# Swaps in a minibinder against a Bacteroidota Crp/Fnr family transcriptional regulator

The target is a Crp/Fnr family transcriptional regulator from Bacteroidota.

Target sequence, possibly a single domain: MVDPLEAYIRARISPNDTQLTDVLSAFVTRKVRRGEMLLQAGEVCQYCYFVAKGCIQVFVSTNGGTETSRDFVFENNWLTDIYGFANQQASQEFFRAVEPTVVRAIHRDQFGRMQQQVPQFEQIYRQILEQSYATTVYRVNTFMALDALDRVRWLMQHQPRILSRLSNKLVASYLGISPETLSRLKARL

Starting binder: MKKIKNKSDFLKFLKENGIDLEEIIRVSGGVFTQEDVEKLVKLFRKVNDSKQQVKIHKFLQEALFS

Structure prediction before any mutation:
């Protein structure tokens, strides 16, 4: 079975055999249990993560313990604290596995080394940034701009995996509504 | 390409390239169509400098969620 990270890299850049080996060896495989944190608020993010299997939730928490989901990162997608990773500043977000997850993690030092040693690796970084940028724009629709019914409709059309793979509790925390409201709105669609 | 140093530079860059973020927020209540997203992503890609792109990502967040 082909390594998902290797497949991702080959589809986007054309490294020679030595470069590919160097890039892949810069990553560490981590098995992450449901509920396990990859990042907690107040920490400085030291890694970029590629999700090989599973799902990582990005969320914020208030002093009262209310959790608001900001993103869910599924297979073949990347996760990092864009600004904090780049600038070594503390995160305001948490990263948590919501199911058994396998990530390929690259430390900031190795990331910088790969950018220097494998020039086309920079294209991977720009893809990570582009994905997060697009997610940020979509987030306005699902969290702020649309009313609750239209948020669910938008989610069904543009992010259906969130609805099909995640519990109502998690989806409701993403849309900023109660699980009861979500259930009622799903019945109307 | 002129360096984008702050949110104001970013908004001006978008407007010069056919995207008026303030107008989208005003007219549609901030609803972005798939076409809007594709245009924004295309312009982001055109910057072609990861250090600038990290800043632009932050400026987008500030502009949308301020």
């Amino acid at each position: 079975m082909v390594d998902p990270l290797e497949a991702y890299i080959r589809a986007r850049i054309s490294p020679n055999d030595t470069q590919l080996t160097d890039v892949l060896s810069a990553f560490v495989t981590r098995k992450v249990r449901r509920g396990e944190m990859l990042l907690q608020a107040g920490e400085v993010c030291q890694y970029c993560y590629f999700v090989a299997k599973g799902c990582i939730q990005v969320f914020v928490s208030t002093n009262g313990g209310t959790e608001t989901s900001r993103d869910f990162v599924f297979e073949n997608n990347w996760l990092t604290d864009i600004y904090g990773f780049a600038n070594q500043q503390a995160s305001q977000e948490f990263f948590r596995a919501v199911e058994p997850t396998v990530v390929r993690a690259i430390h900031r030092d190795q990331f910088g080394r790969m950018q220097q040693q494998v020039p086309q690796f920079e294209q991977i970084y720009r893809q990570i940034l582009e994905q997060s940028y697009a997610t940020t724009v979509y987030r306005v629709n699902t969290f702020m701009a649309l009313d609750a019914l239209d948020r669910v409709r938008w989610l069904m059309q543009h992010q259906p995996r969130i609805l099909s793979r995640l519990s109502n509790k998690l989806v409701a925390s993403y849309l900023g509504i109660s699980p009861e409201t979500l259930s009622r709105l799903k019945a109307r669609l | 390409m002129k360096k984008i140093k702050n949110k104001s530079d970013f908004l001006k860059f978008l407007k010069e390239n056919g995207i008026d973020l303030e107008e989208i927020i005003r007219v549609s209540g901030g609803v972005f169509t798939q076409e809007d997203v594709e245009k924004l992503v295309k312009l982001f890609r055109k910057v072609n400098d990861s250090k600038q792109q990290v800043k632009i990502h932050k400026f987008l967040q500030e502009a949308l969620f301020s």

Every structure here is a prediction, and each verdict on binding is computed from the modelled interface rather than measured.

## Trial 1: swaps to G31, L32 and I41

The binder changes V to G at position 31, F to L at position 32 and V to I at position 41, and predicted binding is essentially unchanged. G31 and L32 only graze the target, whereas V31 rests on target A145 and F32 on target V140. In helix 3, I41 keeps target A134 and trades E130 for Y138, while binder F65 gains target R70. Gains may offset losses. The starting binder remains the best design so far.

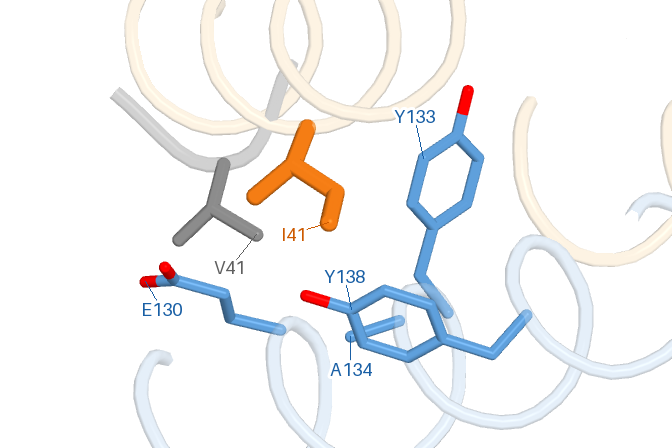
V to I at position 41, with the old side chain gray, the new one orange and target E130, Y133, A134 and Y138 blue. Dashes in these pictures mark polar contacts in a single prediction; only those that persist from model to model count as bonds in the text.

## Trial 2: swaps to A31 and N50

With V to A at position 31 and S to N at position 50, the modelled interaction gets much weaker. A31 loosens the loop's contact with target A145. In helix 4, N50 keeps serine's hydrogen bond to target E122 and adds contacts with the E122 backbone, R126 and L129. These mostly richer contacts do not explain the drop, and neither swap is kept.

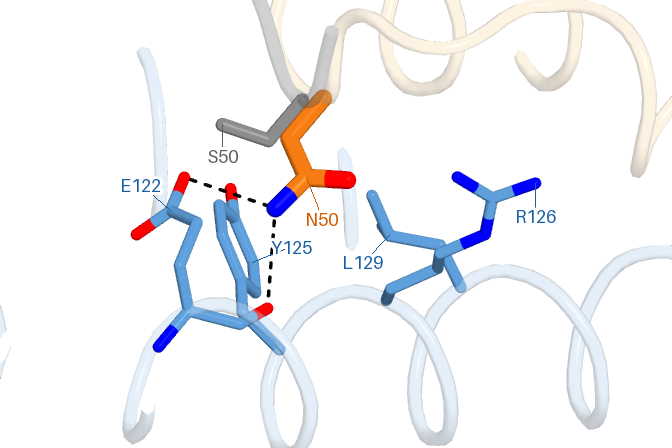
S to N at position 50, beside target E122, Y125, R126 and L129.

## Trial 3: swaps to E36, A37 and L53

Swapping D to E at position 36, V to A at position 37 and Q to L at position 53 is predicted to weaken binding greatly. Position 36 has no lasting contact either way, and L53 settles against target R126 and L129. However, A37 gives up valine's packing against target V137 and Y138, and binder V41 and F44 also lose contacts, suggesting that helix 3 sits less snugly. The swaps are dropped.

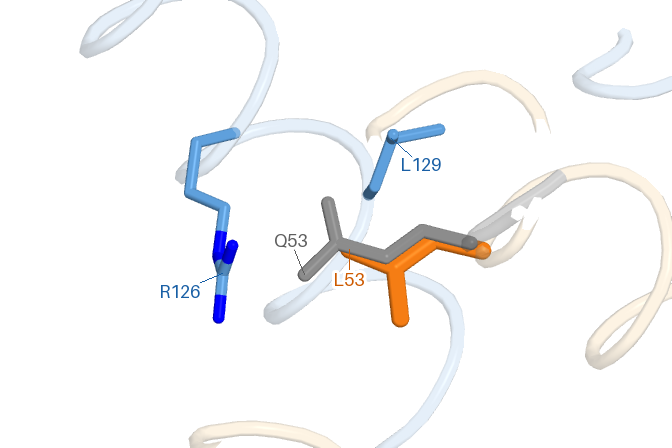
Q to L at position 53, with target R126 and L129.

## Trial 4: swaps to N28, E34 and V64

After S to N at position 28, Q to E at position 34 and L to V at position 64, predicted affinity stays about level. N28 just reaches target A145, E34 hydrogen-bonds to target H158, and position 64 shifts from target V140 to T136, R139 and M144. Binder V31 loses target A145. The rearrangement brings no clear advantage, so the starting binder stays.

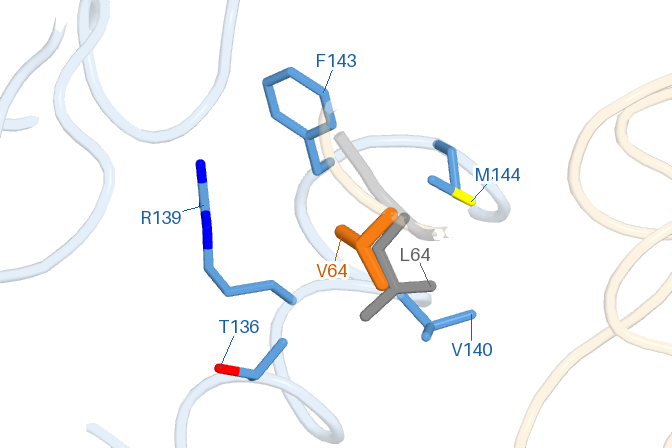
L to V at position 64, with the old binder laid onto the new pose near target T136, R139, V140 and M144.

## Trial 5: swaps to G31, H44 and K53

This trial changes V to G at position 31, F to H at position 44 and Q to K at position 53. Predicted binding is improved. Where Q53 only brushes target R126 and L129, K53 lies against both and forms a salt bridge with target E130, while binder R45 loses its own. H44 retains target E130 and Y133 but not L129, and G31 makes little contact.

Lysine plausibly helps by pairing a long hydrocarbon stem with a positive tip, though its effect is not isolated. All three swaps enter the best design so far.

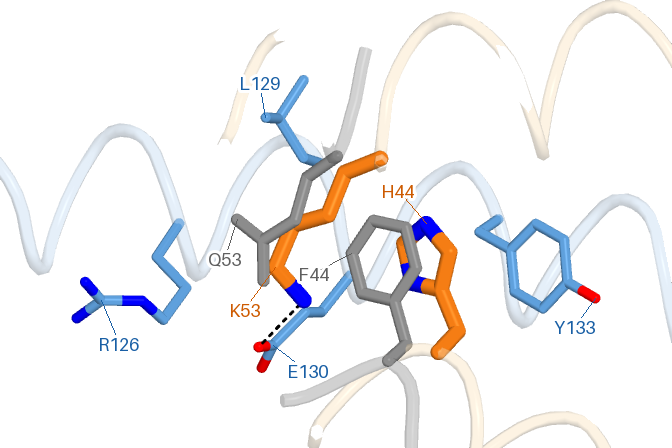
F to H at position 44 and Q to K at position 53, with target R126, L129, E130 and Y133.

## Trial 6: swaps to M32, Y53 and Q64

With F to M at position 32, K to Y at position 53 and L to Q at position 64, predicted affinity decreases sharply. The binder cannot be placed reliably, so its new contacts are unknown. Removing the lysine that pairs with target E130 may matter, as may putting a polar residue where leucine meets target V140, F143 and M144. The trial 5 design stays.

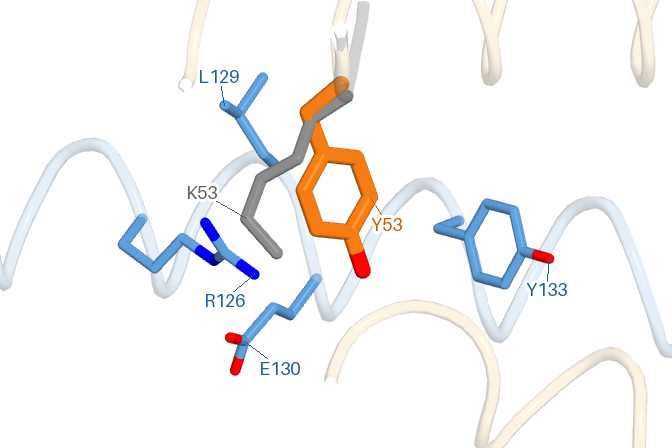
K to Y at position 53, with target R126, L129, E130 and Y133.

## Trial 7: swaps to V21, I50 and W65

Changing L to V at position 21, S to I at position 50 and F to W at position 65 makes the modelled interaction far weaker. V21, in helix 2, loses a faint contact with target V140. W65 spreads onto target T136, R139 and V140. I50 also touches more of the target, but cannot make serine's hydrogen bond to target E122. That loss or the added bulk may be responsible, and nothing carries forward.

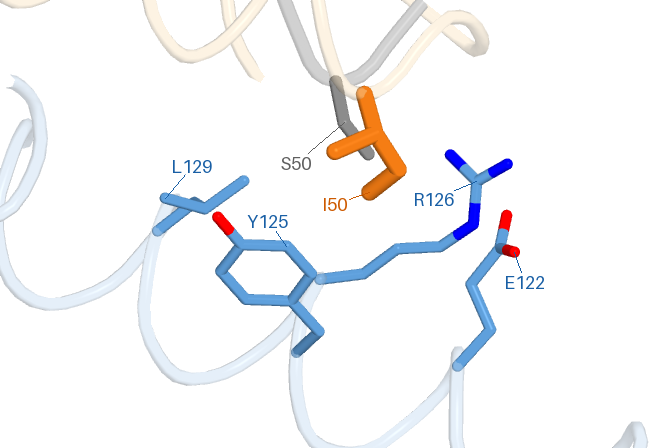
S to I at position 50, among target E122, Y125, R126 and L129.

## Trial 8: swaps to P30, Y32 and L54

The swaps are G to P at position 30, F to Y at position 32 and V to L at position 54, and predicted binding is greatly reduced. P30 meets target M144, and Y32 preserves the backbone hydrogen bond to target N141. V54 nestles among target I82, Y83, A86 and L129, but L54 retains only Y83, suggesting that leucine is too long for this hydrophobic pocket. The set is discarded.

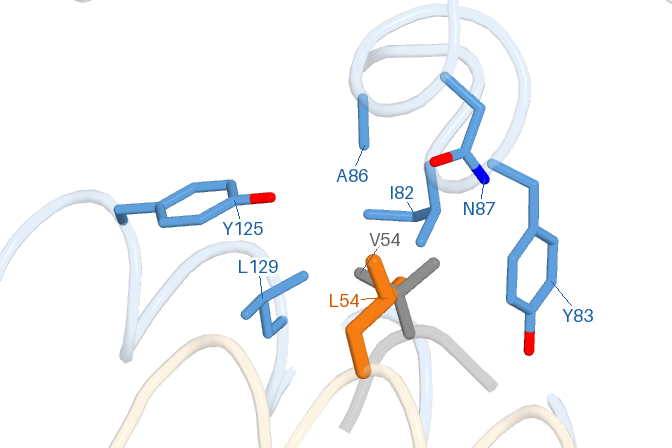
V to L at position 54, with target I82, Y83, A86 and L129.

## Trial 9: swaps to E48 and Y65

Swapping N to E at position 48 and F to Y at position 65 leaves predicted affinity about the same. Loop position 48 only skims target R126 in either form. Y65 loses phenylalanine's packing against target R70 and F143, so those contacts appear dispensable. The best design so far is still that of trial 5.

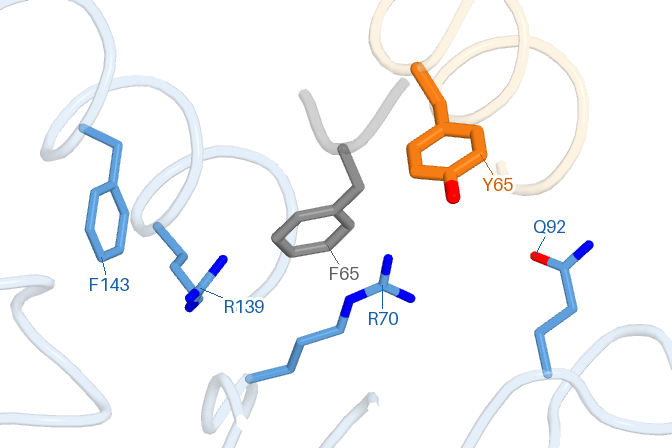
F to Y at position 65, near target R70, Q92, R139 and F143.

## Trial 10: swaps to Y32, W40 and R60

Together, F to Y at position 32, L to W at position 40 and L to R at position 60 are predicted to weaken binding severely. No trustworthy arrangement of the complex emerges. Beforehand, all three positions touch target V137, with L60 also against target Y133 and T136. A bulky ring or a charge may fit this largely nonpolar surface poorly. None of the swaps is adopted.

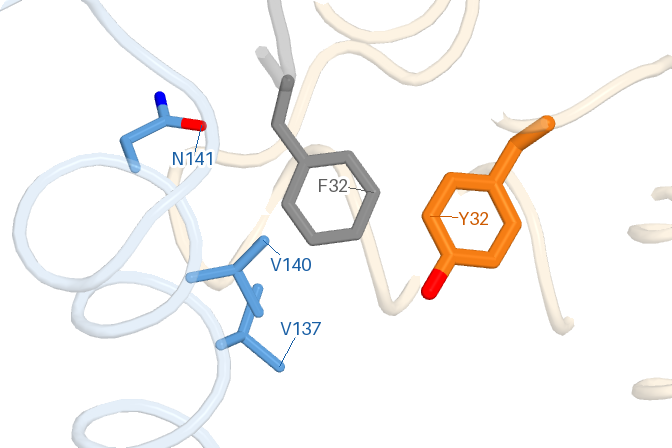
F to Y at position 32, with the variant laid onto the earlier design's pose beside target V137, V140 and N141.

## Trial 11: swaps to V34, E45 and M50

With Q to V at position 34, R to E at position 45 and S to M at position 50, the modelled interaction gets weaker. V34 loses light contacts with target W154 and H158. E45 brings a negative charge close to target E130, and M50 forfeits the hydrogen bond to target E122. Repulsion and the missing bond could both contribute. The swaps are set aside.

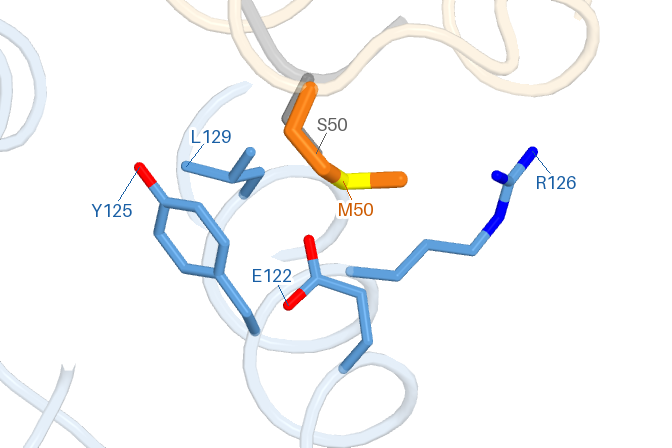
S to M at position 50, with target E122, Y125, R126 and L129.

## Trial 12: swaps to S37 and S48

On changing V to S at position 37 and N to S at position 48, predicted affinity increases. S37 keeps target Y138 but loses V137 and W154, while S48, like asparagine, hardly reaches target R126. Binder V41 gains target Y138, but the contacts offer no clear explanation. This becomes the best design so far.

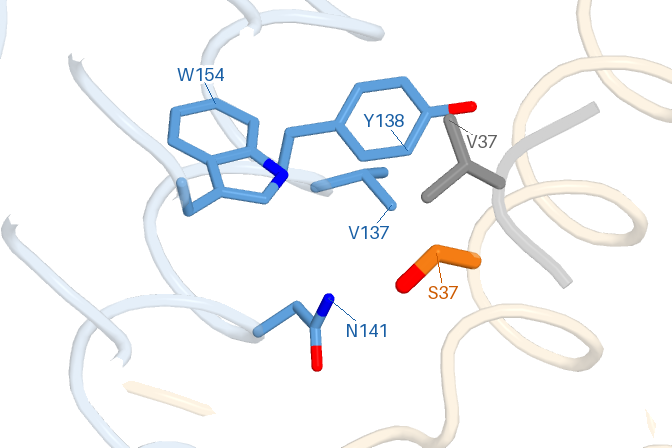
V to S at position 37, beside target V137, Y138, N141 and W154.

## Trial 13: swaps to L29, T64 and Y65

This trial changes G to L at position 29, L to T at position 64 and F to Y at position 65. Predicted binding is reduced. L29 loses a glancing contact with target M144. T64 and Y65 both keep target V140, and Y65 adds R70. Extra polarity beside V140 or lost loop flexibility might be costly, though the contacts do not settle it. The trial 12 design stays.

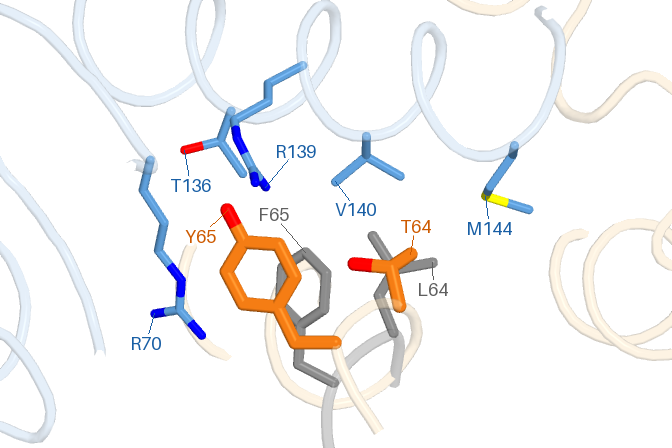
L to T at position 64 and F to Y at position 65, with target R70, T136, R139, V140 and M144.

## Trial 14: swaps to A45, A54 and V56

Changing R to A at position 45, V to A at position 54 and I to V at position 56 is predicted to weaken binding. V56 still rests on target Y133, but A45 scarcely reaches target E130, and A54 only grazes target I82, Y83 and L129. Alanine probably leaves valine's pocket underfilled. These swaps are dropped.

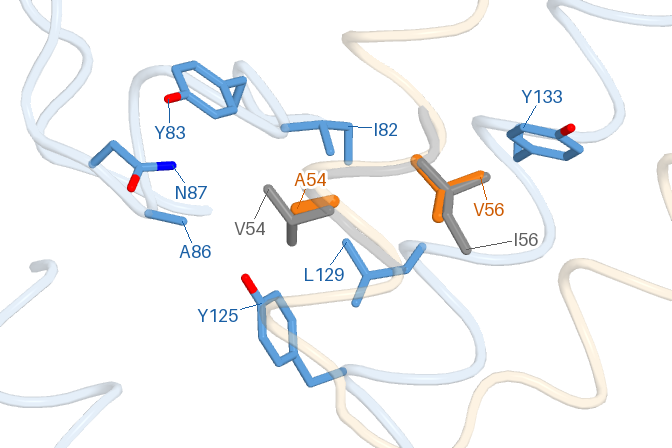
V to A at position 54 and I to V at position 56, with target I82, Y83, A86, L129 and Y133.

## Trial 15: swaps to Y10 and E53

After F to Y at position 10 and K to E at position 53, predicted affinity decreases steeply. Y10, in helix 1, gains a hydrogen bond to target Y133. E53 forms a salt bridge with target R126, but faces target E130 with a like charge where lysine pairs with it. Binder H57 also loses target T136. The charge reversal is the likelier cause, and neither swap is kept.

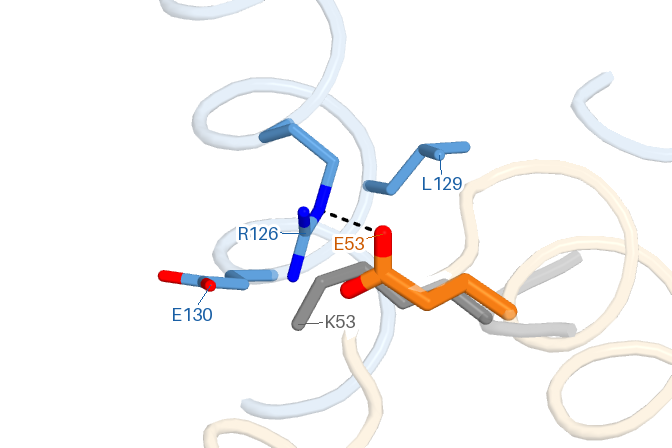
K to E at position 53, near target R126, L129 and E130.

## Trial 16: swaps to H32 and R37

With F to H at position 32 and S to R at position 37, predicted binding is reduced. R37 adds packing against target V137 and a hydrogen bond to target N141. H32, however, makes no lasting contact where phenylalanine covers target V137 and V140, and binder F65 also leaves V140. Lost hydrophobic cover may outweigh the gains. The trial 12 design remains in place.

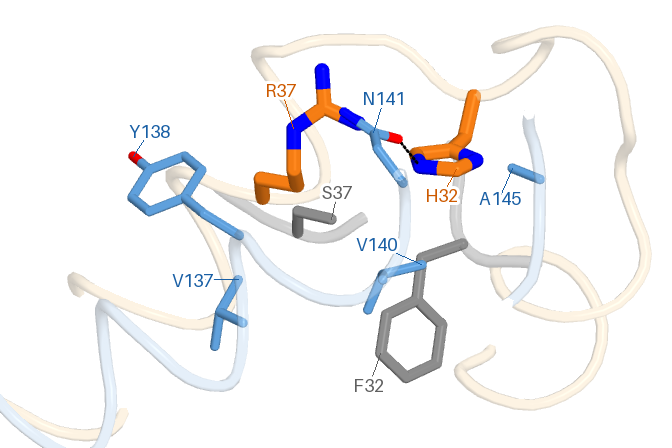
F to H at position 32 and S to R at position 37, with target V137, Y138, V140 and N141.

## Trial 17: swaps to K45, L53 and L55

Swapping R to K at position 45, K to L at position 53 and K to L at position 55 makes the modelled interaction weaker. L55 picks up target Y83, and L53 lies against target L129 and Y133. Both K45 and L53 lose target E130, removing the salt bridge, which the new packing apparently cannot replace. The variant is discarded.

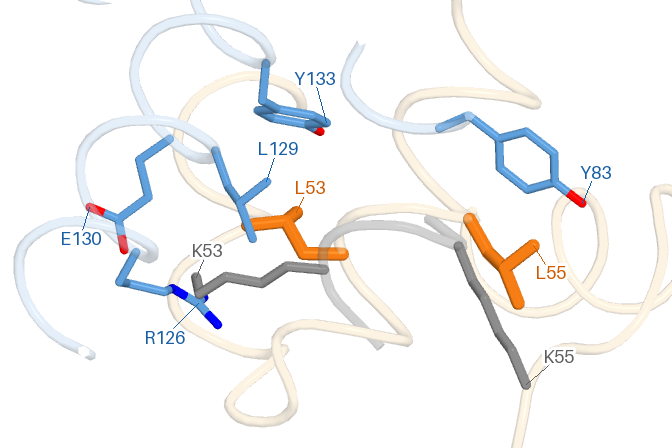
K to L at positions 53 and 55, with target Y83, R126, L129, E130 and Y133.

## Trial 18: swaps to L37, L55 and I63

Combining S to L at position 37, K to L at position 55 and A to I at position 63 is predicted to strengthen binding. L37 spans target V137, Y138 and V140, where serine meets only Y138. L55 merely brushes target Y83, and I63 makes no lasting contact. Fuller hydrophobic packing at position 37 is a plausible reason, although the other swaps may contribute. All three are kept.

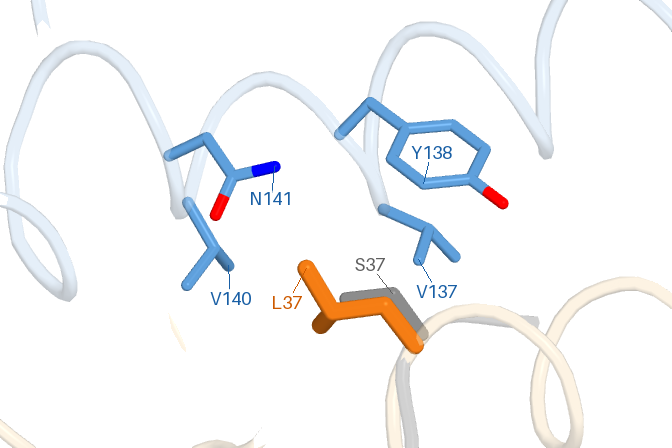
S to L at position 37, beside target V137, Y138, V140 and N141.

## The resulting design

The trial 18 design is the best overall, with predicted binding far stronger than at the start. It carries G31, L37, H44, S48, K53, L55 and I63.

Final sequence: MKKIKNKSDFLKFLKENGIDLEEIIRVSGGGFTQEDLEKLVKLHRKVSDSKQKVLIHKFLQEILFS

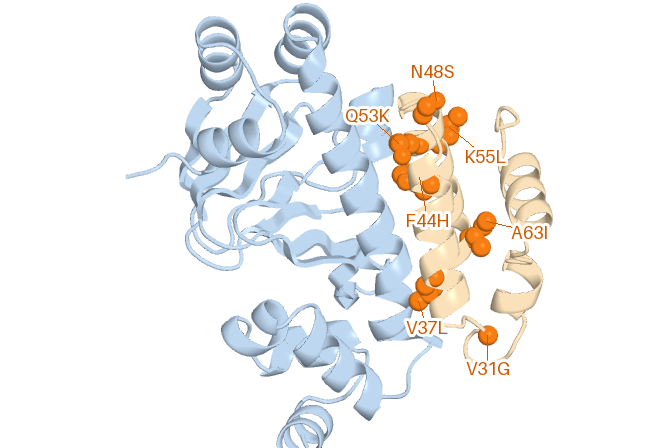
The whole final complex, with the target pale blue, the binder pale orange and side chains that differ from the start as orange spheres.

## What this target wants from a binder

The predictions favor hydrophobic cover along the target helix from Y133 to M144, supplied by binder F32, L37, L40, V41, I56, L60 and L64. Position 37 follows no simple size rule, since serine and leucine each appear in a predicted improvement.

They also favor a positive side chain at position 53 to pair with target E130, a small hydrogen-bonding serine at 50 for target E122, and a valine-sized group at 54 among target I82, Y83, A86 and L129. Binder H44 and R45 lie against E130, and binder H57 hydrogen-bonds to target T136.

Because the swaps come in groups, individual preferences remain inferences. The predictions argue against acidic residues at 45 or 53, larger residues at 50, resizing 54, polar rings at 32, and bulk at 40 combined with charge at 60. Extra contacts alone do not reliably raise predicted affinity.